# Nanobody variants at the interface with BtrW

The target is the serine/threonine-protein kinase BtrW from the PVC group.

Target sequence: MPQMIAERSWRFPNRMPALTKVVREVSAWMDELPFSNRAKYSATLTVEEMGSNIVKYAYDDSDEHEIHLHMVANQDVVEITFEDDGHPFDPTQQPPPDMEKIVAAPKSGGLGIELVRRISEKMHYFRQNNRNRLTVAIRRLEAHDTQLLAFT

Starting nanobody, numbered sequentially along the chain: EVQLVESGGGLVQPGGSLRLSCAASGRTFPINLVAWYRQAPGKGRELVAGIFIGDDINYADSVKGRFTISRDNAKNTLYLQMNSLRPEDTAVYYCAVLVFNIGFDDDDSFGLKYYWGQGTLVTVSS

Co-folded model of the target and the binder:
Amino acid sequence: MPQMIAERSWRFPNRMPALTKVVREVSAWMDELPFSNRAKYSATLTVEEMGSNIVKYAYDDSDEHEIHLHMVANQDVVEITFEDDGHPFDPTQQPPPDMEKIVAAPKSGGLGIELVRRISEKMHYFRQNNRNRLTVAIRRLEAHDTQLLAFT
Amino acid sequence: EVQLVESGGGLVQPGGSLRLSCAASGRTFPINLVAWYRQAPGKGRELVAGIFIGDDINYADSVKGRFTISRDNAKNTLYLQMNSLRPEDTAVYYCAVLVFNIGFDDDDSFGLKYYWGQGTLVTVSS
């Protein structure tokens, strides 16, 4: 059983400025942790993509709703859990987008879930008590053959 | 600010081979997609081959079995090996890097961003 390194929670309104602040705080928090540069970037990107989906699509009204983000880092992964009381949406049941078509003629939308799925170790959705809970795990370190091409 | 420079284009007879290179420099992105596109005279730009997240390699149907995309991370270089060239492969070939912006980067916008090279001309004629 991997030992916990760190844990942190955020609660914020379903507003893009609030999410942007949380993304910056997540980035700074991850910088303190013994994760690879790819893992830190992947975790931050996951928070941004999953959070923005909730802000933009989880609610039909203009009322303020609270989003909960919980992150637990251990020696193997960082687990990123989002919770909201918006419309049910299970991203694990969505068909994968046609990446060739999107790359050929990119448009906004449709990439966030597939991106998170491809960079994550696992993705688990749970709906209970009118709340969505989505957990994504990002590996702490990558093998050398998964090293990102950085064109430097 | 990613800079991409293609090379290796030229004139070749049908059935011949060429190897295109794309040298990258500038800002690095830990997660990106890389691809070759081409544009024939009077036509739109089309995807030729790409290396997507998870090493998912895709080829346009017209080049499958003849072209091979690869990359060398140590040299920051993307390659396109083109074999069994045909006159219809005549085009300007472009290297592209697609990155996923985080909202606090220079450009404040979330989403997919493209960086393009200047292109290299491949002419296949008998």

All structures and outcomes below are computed predictions, untested by experiment.

## CDR3 beside target V103 and P106

Applied to the starting nanobody, the first parent sequence, Y114→K is predicted to be binding-neutral. The CDR3 tyrosine hydrogen-bonds to the backbone of target V103 and rests against P106. Lysine gives up that packing but bonds to the target backbone at V103, A104 and A105, apparently an even trade. The parent sequence keeps Y114.

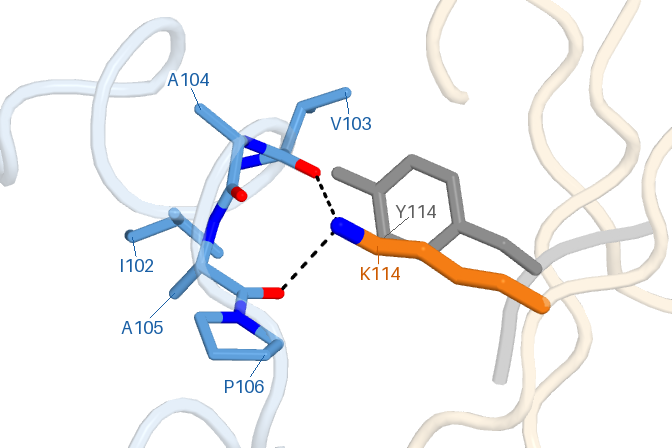
Y114→K beside target residues I102 to P106, with the old side chain in gray, the new one in orange and the target's residues in blue. The close-ups each come from a single predicted structure, whose polar contacts are dashed; the text counts only contacts that most of the models share.

In the second round, the Y114→P variant is expected to associate as readily as the parent sequence. Proline retains the contact with target P106 and loses the hydrogen bond. Taken with the lysine result, this suggests that neither interaction is essential by itself. The replacement is not kept.

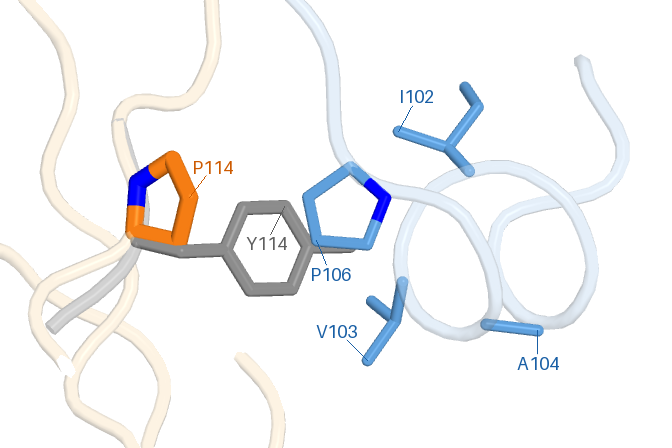
Y114→P with target V103, A104 and P106.

## CDR1 and CDR2 against the target helices

After I31→N, the modelled interface is plausibly less stable. In CDR1, isoleucine sits against target Y41, S42 and I119, whereas the asparagine variant cannot be placed reliably. A polar amide probably suits this largely nonpolar patch poorly, and I31 stays.

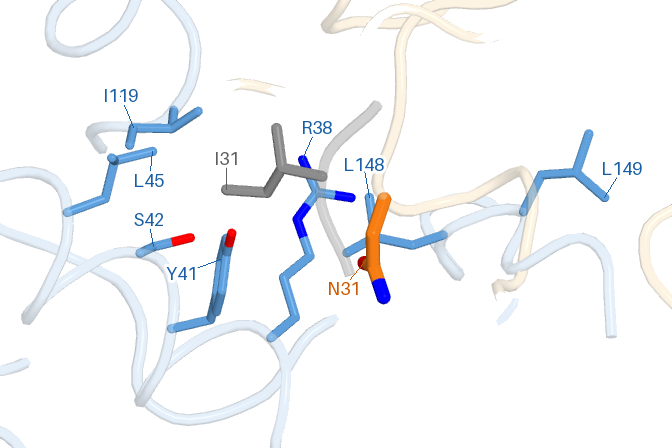
I31→N, overlaid on the parent pose, near target Y41, S42 and I119.

With L33→R, predicted binding deteriorates versus the parent sequence. This CDR1 leucine only grazes target M99 and V103, so lost contacts hardly explain the decline, and the variant's placement is uncertain. A long, charged side chain may be difficult to accommodate beside these hydrophobic residues, or it may disturb the binder's own loop. L33 is retained.

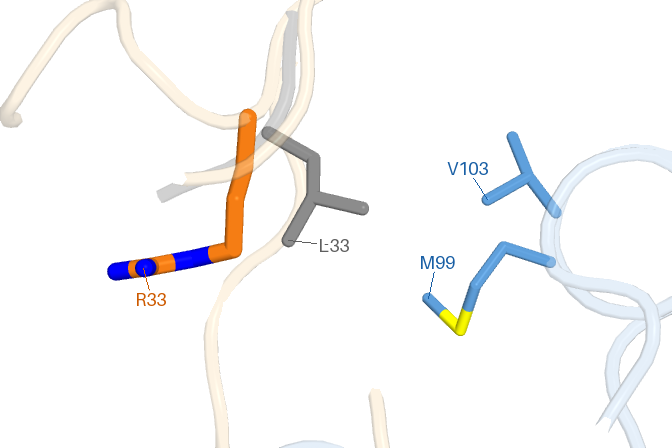
L33→R, overlaid on the parent pose, beside target M99 and V103.

F52→L is predicted to leave the binder about equally potent at binding the target. The CDR2 phenylalanine lies against target M99, E100 and V103. Leucine no longer reaches E100 but keeps the hydrophobic partners, suggesting that an aliphatic side chain can stand in for the ring in this pose. The parent sequence is unchanged.

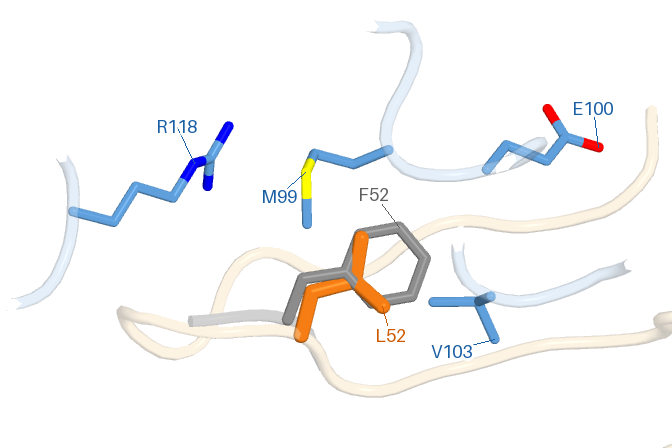
F52→L with target M99, E100, V103 and R118.

## CDR3 near target R24

In mutant D105→L, computed target binding is preserved. The CDR3 aspartate has no persistent partner on the target, which may explain the tolerance, although the leucine variant yields no dependable pose to confirm it. D105 stays.

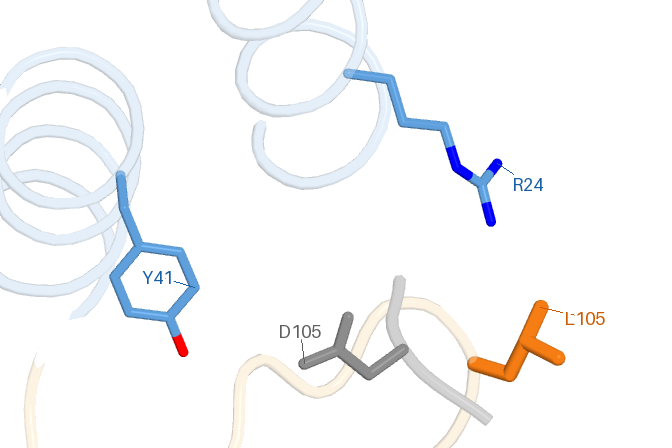
D105→L, overlaid on the parent pose, with target R24 and Y41.

Applied to the parent sequence, F104→D strongly favors predicted binding. The CDR3 phenylalanine leans on target V23 and R24, while the aspartate hydrogen-bonds to R24 through its own backbone. A negative charge may suit the neighborhood of this arginine, but no salt bridge is seen.

The binder also shifts on the target. Its I31 leaves target Y41, S42 and I119 for F151, its N32 meets target L115, and its F52 reaches target L111. The large gain may therefore owe more to this reseating than to the local bond. D104 is carried forward.

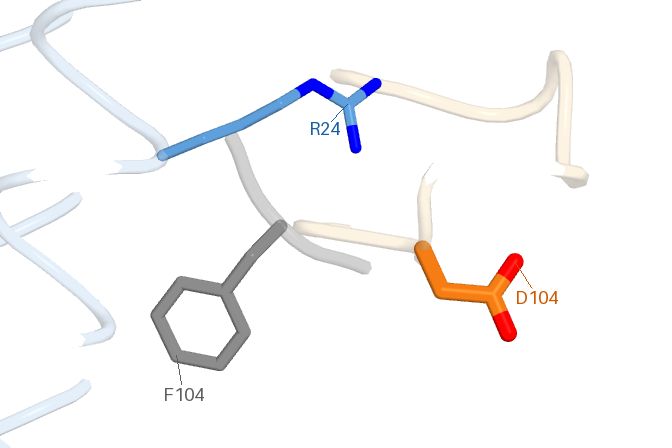
F104→D beside target R24, with the previous binder overlaid on the new pose.

## CDR1 between the target's tail and helices

The I31→L variant is predicted to associate far less readily than the updated parent sequence. Binder I31 now nestles against L149 and F151 in the target's C-terminal tail, and with leucine no reliable arrangement emerges. Leucine matches isoleucine in size and is similarly hydrophobic, so shape probably matters here. Both leucine and the earlier asparagine lack isoleucine's β-branch, although they are tested in different parent sequences. I31 is kept.

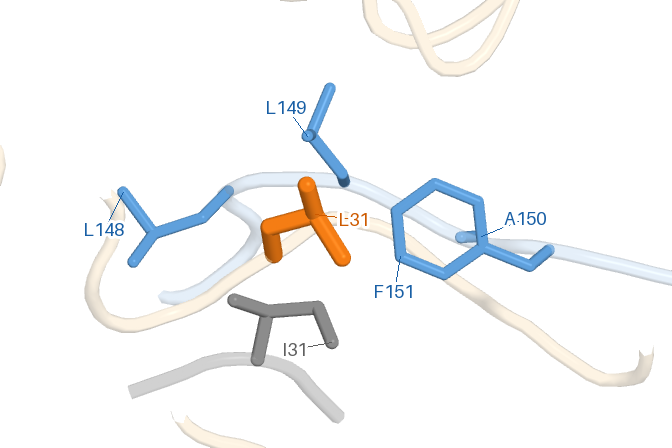
I31→L, overlaid on the parent pose, against target L148 to F151.

After N32→Y, the computed interface is plausibly more stable. The CDR1 asparagine hydrogen-bonds to target Y41 and touches L115. Tyrosine forgoes that bond and spreads across target L45, L115 and I119, where its ring likely covers the hydrophobic surface better than a small amide does. Elsewhere, binder I102 gains contact with target Y41, and binder F110 loses contact with target T20. Y32 joins D104 in the parent sequence.

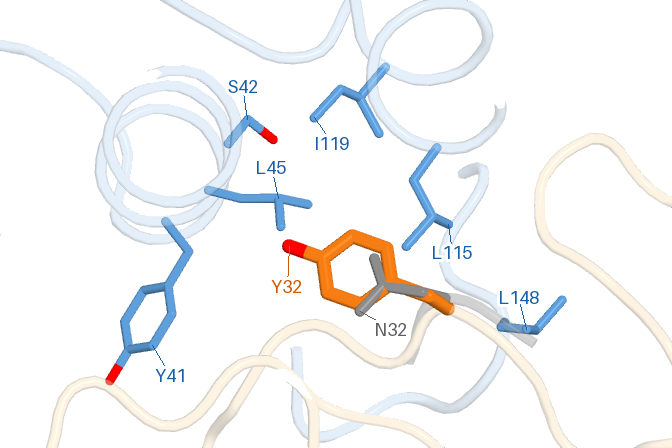
N32→Y among target Y41, L45, L115 and I119.

## CDR3 and CDR1 around target Y41, R24 and V103

With I102→L, predicted binding holds steady versus the parent sequence. Either side chain at this CDR3 position contacts target Y41 and T44, so branching seems to matter much less than at binder position 31. The replacement is not adopted.

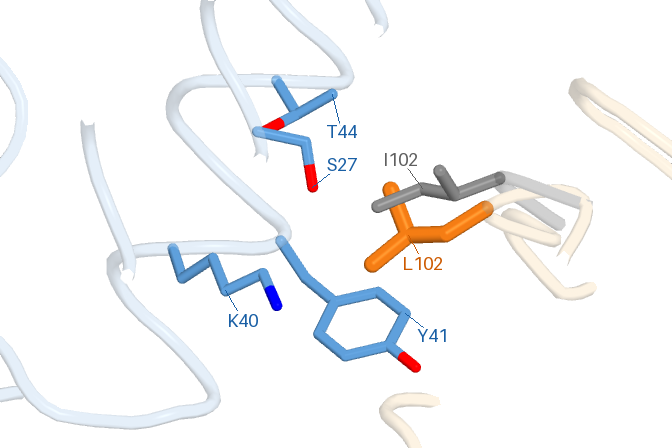
Binder I102→L with target S27, K40, Y41 and T44.

D105→E is expected to leave the binder about as potent at binding as the parent sequence. Neither acidic residue engages the target steadily. This agrees with the earlier leucine round and suggests that the side chain contributes little to the interface. D105 remains.

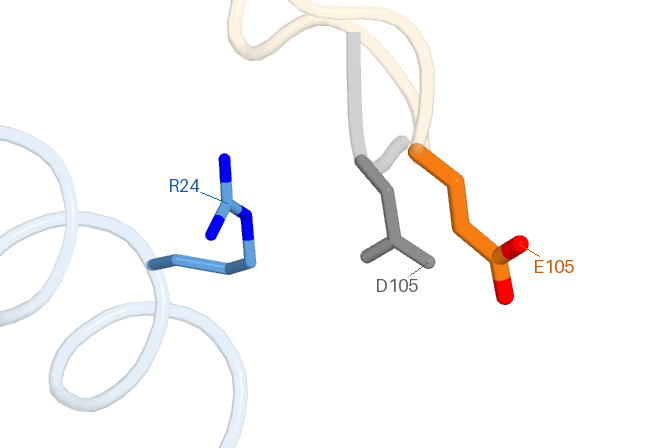
D105→E with target R24.

In mutant L33→I, modelled target binding is preserved. Binder L33 by now rests on target V103, whereas isoleucine merely brushes target L111 and L148. Given the decline with arginine, nonpolar character may matter more here than any particular contact. The parent sequence keeps leucine.

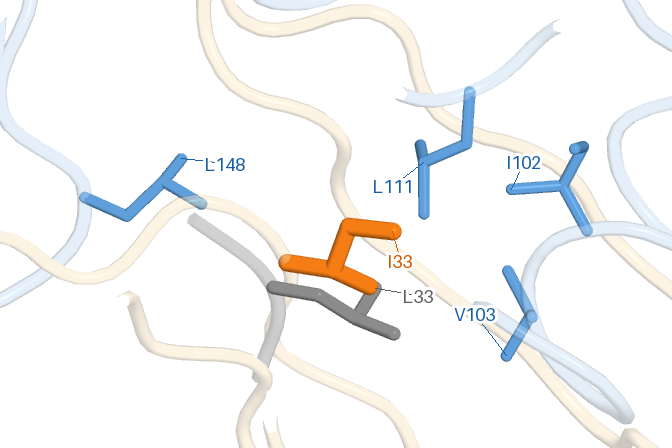
L33→I among target V103, L111 and L148.

## CDR3 at target L115 and V23

Applied to the parent sequence, L112→N is predicted to disfavor binding. The CDR3 leucine makes hydrophobic contact with target L115, while asparagine only skims target L45, E49 and S108. Binder L98 picks up a contact with target L111, but this apparently does not offset the lost packing. L112 stays.

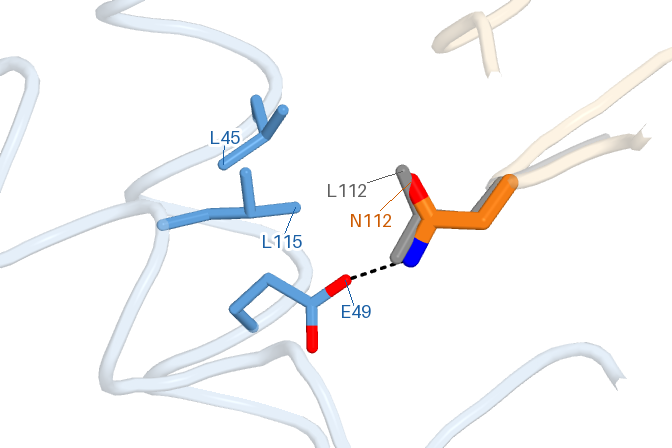
L112→N near target L45, E49 and L115.

The F110→P variant is predicted to associate more readily than the parent sequence. Phenylalanine lies against target V23 and E48, whereas the compact proline sits on T20 and V23. The backbone of binder D108 also gains a hydrogen bond to target R24. Because proline restricts backbone motion, it may hold CDR3 in a shape that fits this helix. P110 is carried forward.

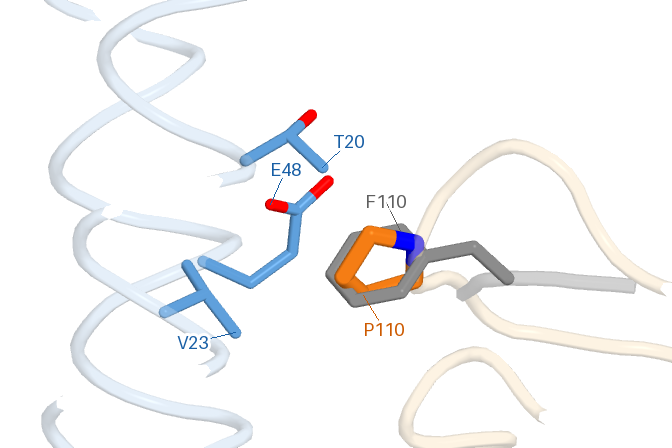
F110→P with target T20, V23 and E48.

## CDR2 at target R118

After D55→S, the modelled interface is plausibly as stable as before. The CDR2 aspartate has only glancing contact with target L148, while serine hydrogen-bonds to target R118. Meanwhile, binder D56 loses its salt bridge to R118, and binder N73 loses its bond to the backbone of target Q147. A like-charge approach between binder D61 and target E100 also disappears. These effects may roughly cancel, and D55 is retained.

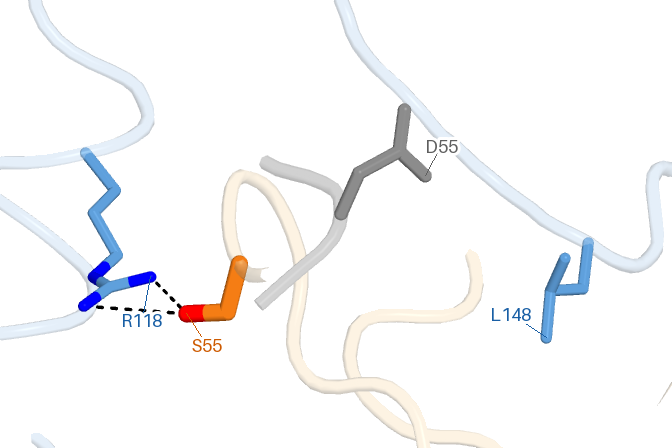
D55→S beside target R118 and L148.

## The interface as a whole

The best design in the series carries N32→Y + F104→D + F110→P. It is predicted to bind far better than the starting nanobody, and its interface is modelled with confidence.

Final sequence: EVQLVESGGGLVQPGGSLRLSCAASGRTFPIYLVAWYRQAPGKGRELVAGIFIGDDINYADSVKGRFTISRDNAKNTLYLQMNSLRPEDTAVYYCAVLVFNIGDDDDDSPGLKYYWGQGTLVTVSS

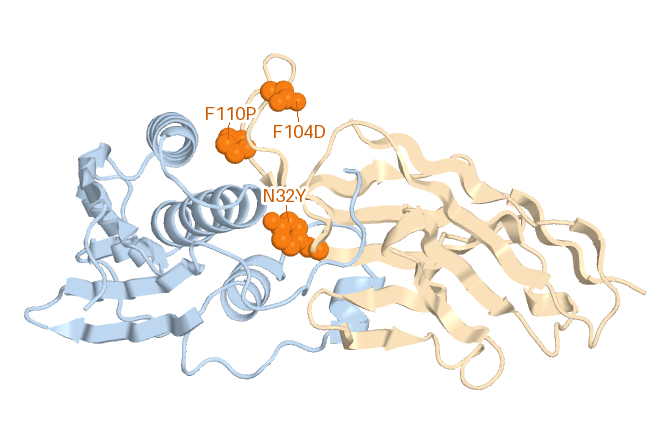
The final complex, with the target in pale blue, the binder in pale orange and the side chains that differ from the start as orange spheres.

The predictions favor a binder that covers the target's hydrophobic helical surface while holding its C-terminal tail. In CDR1, they favor isoleucine at 31 against target L148, L149 and F151, and tyrosine at 32 against target L45, L115 and I119. Binder F52 and L112 add nonpolar packing around target L115. The final model also places binder F100 on target T44, L45 and E48, pairs binder D56 with target R118, and bonds framework R71, N73 and N76 to the tail's backbone, although no round tests these positions directly.

In CDR3, near the target helix bearing T20, V23 and R24, the predictions prefer aspartate at 104 and proline at 110 over bulky phenylalanines. Binder positions 52, 55, 102, 105 and 114 tolerate the replacements tried without clear gain, and 33 accepts leucine or isoleucine. The changes to avoid, by these predictions, are arginine at 33, a polar amide at 31 or 112, and even the seemingly conservative leucine at 31.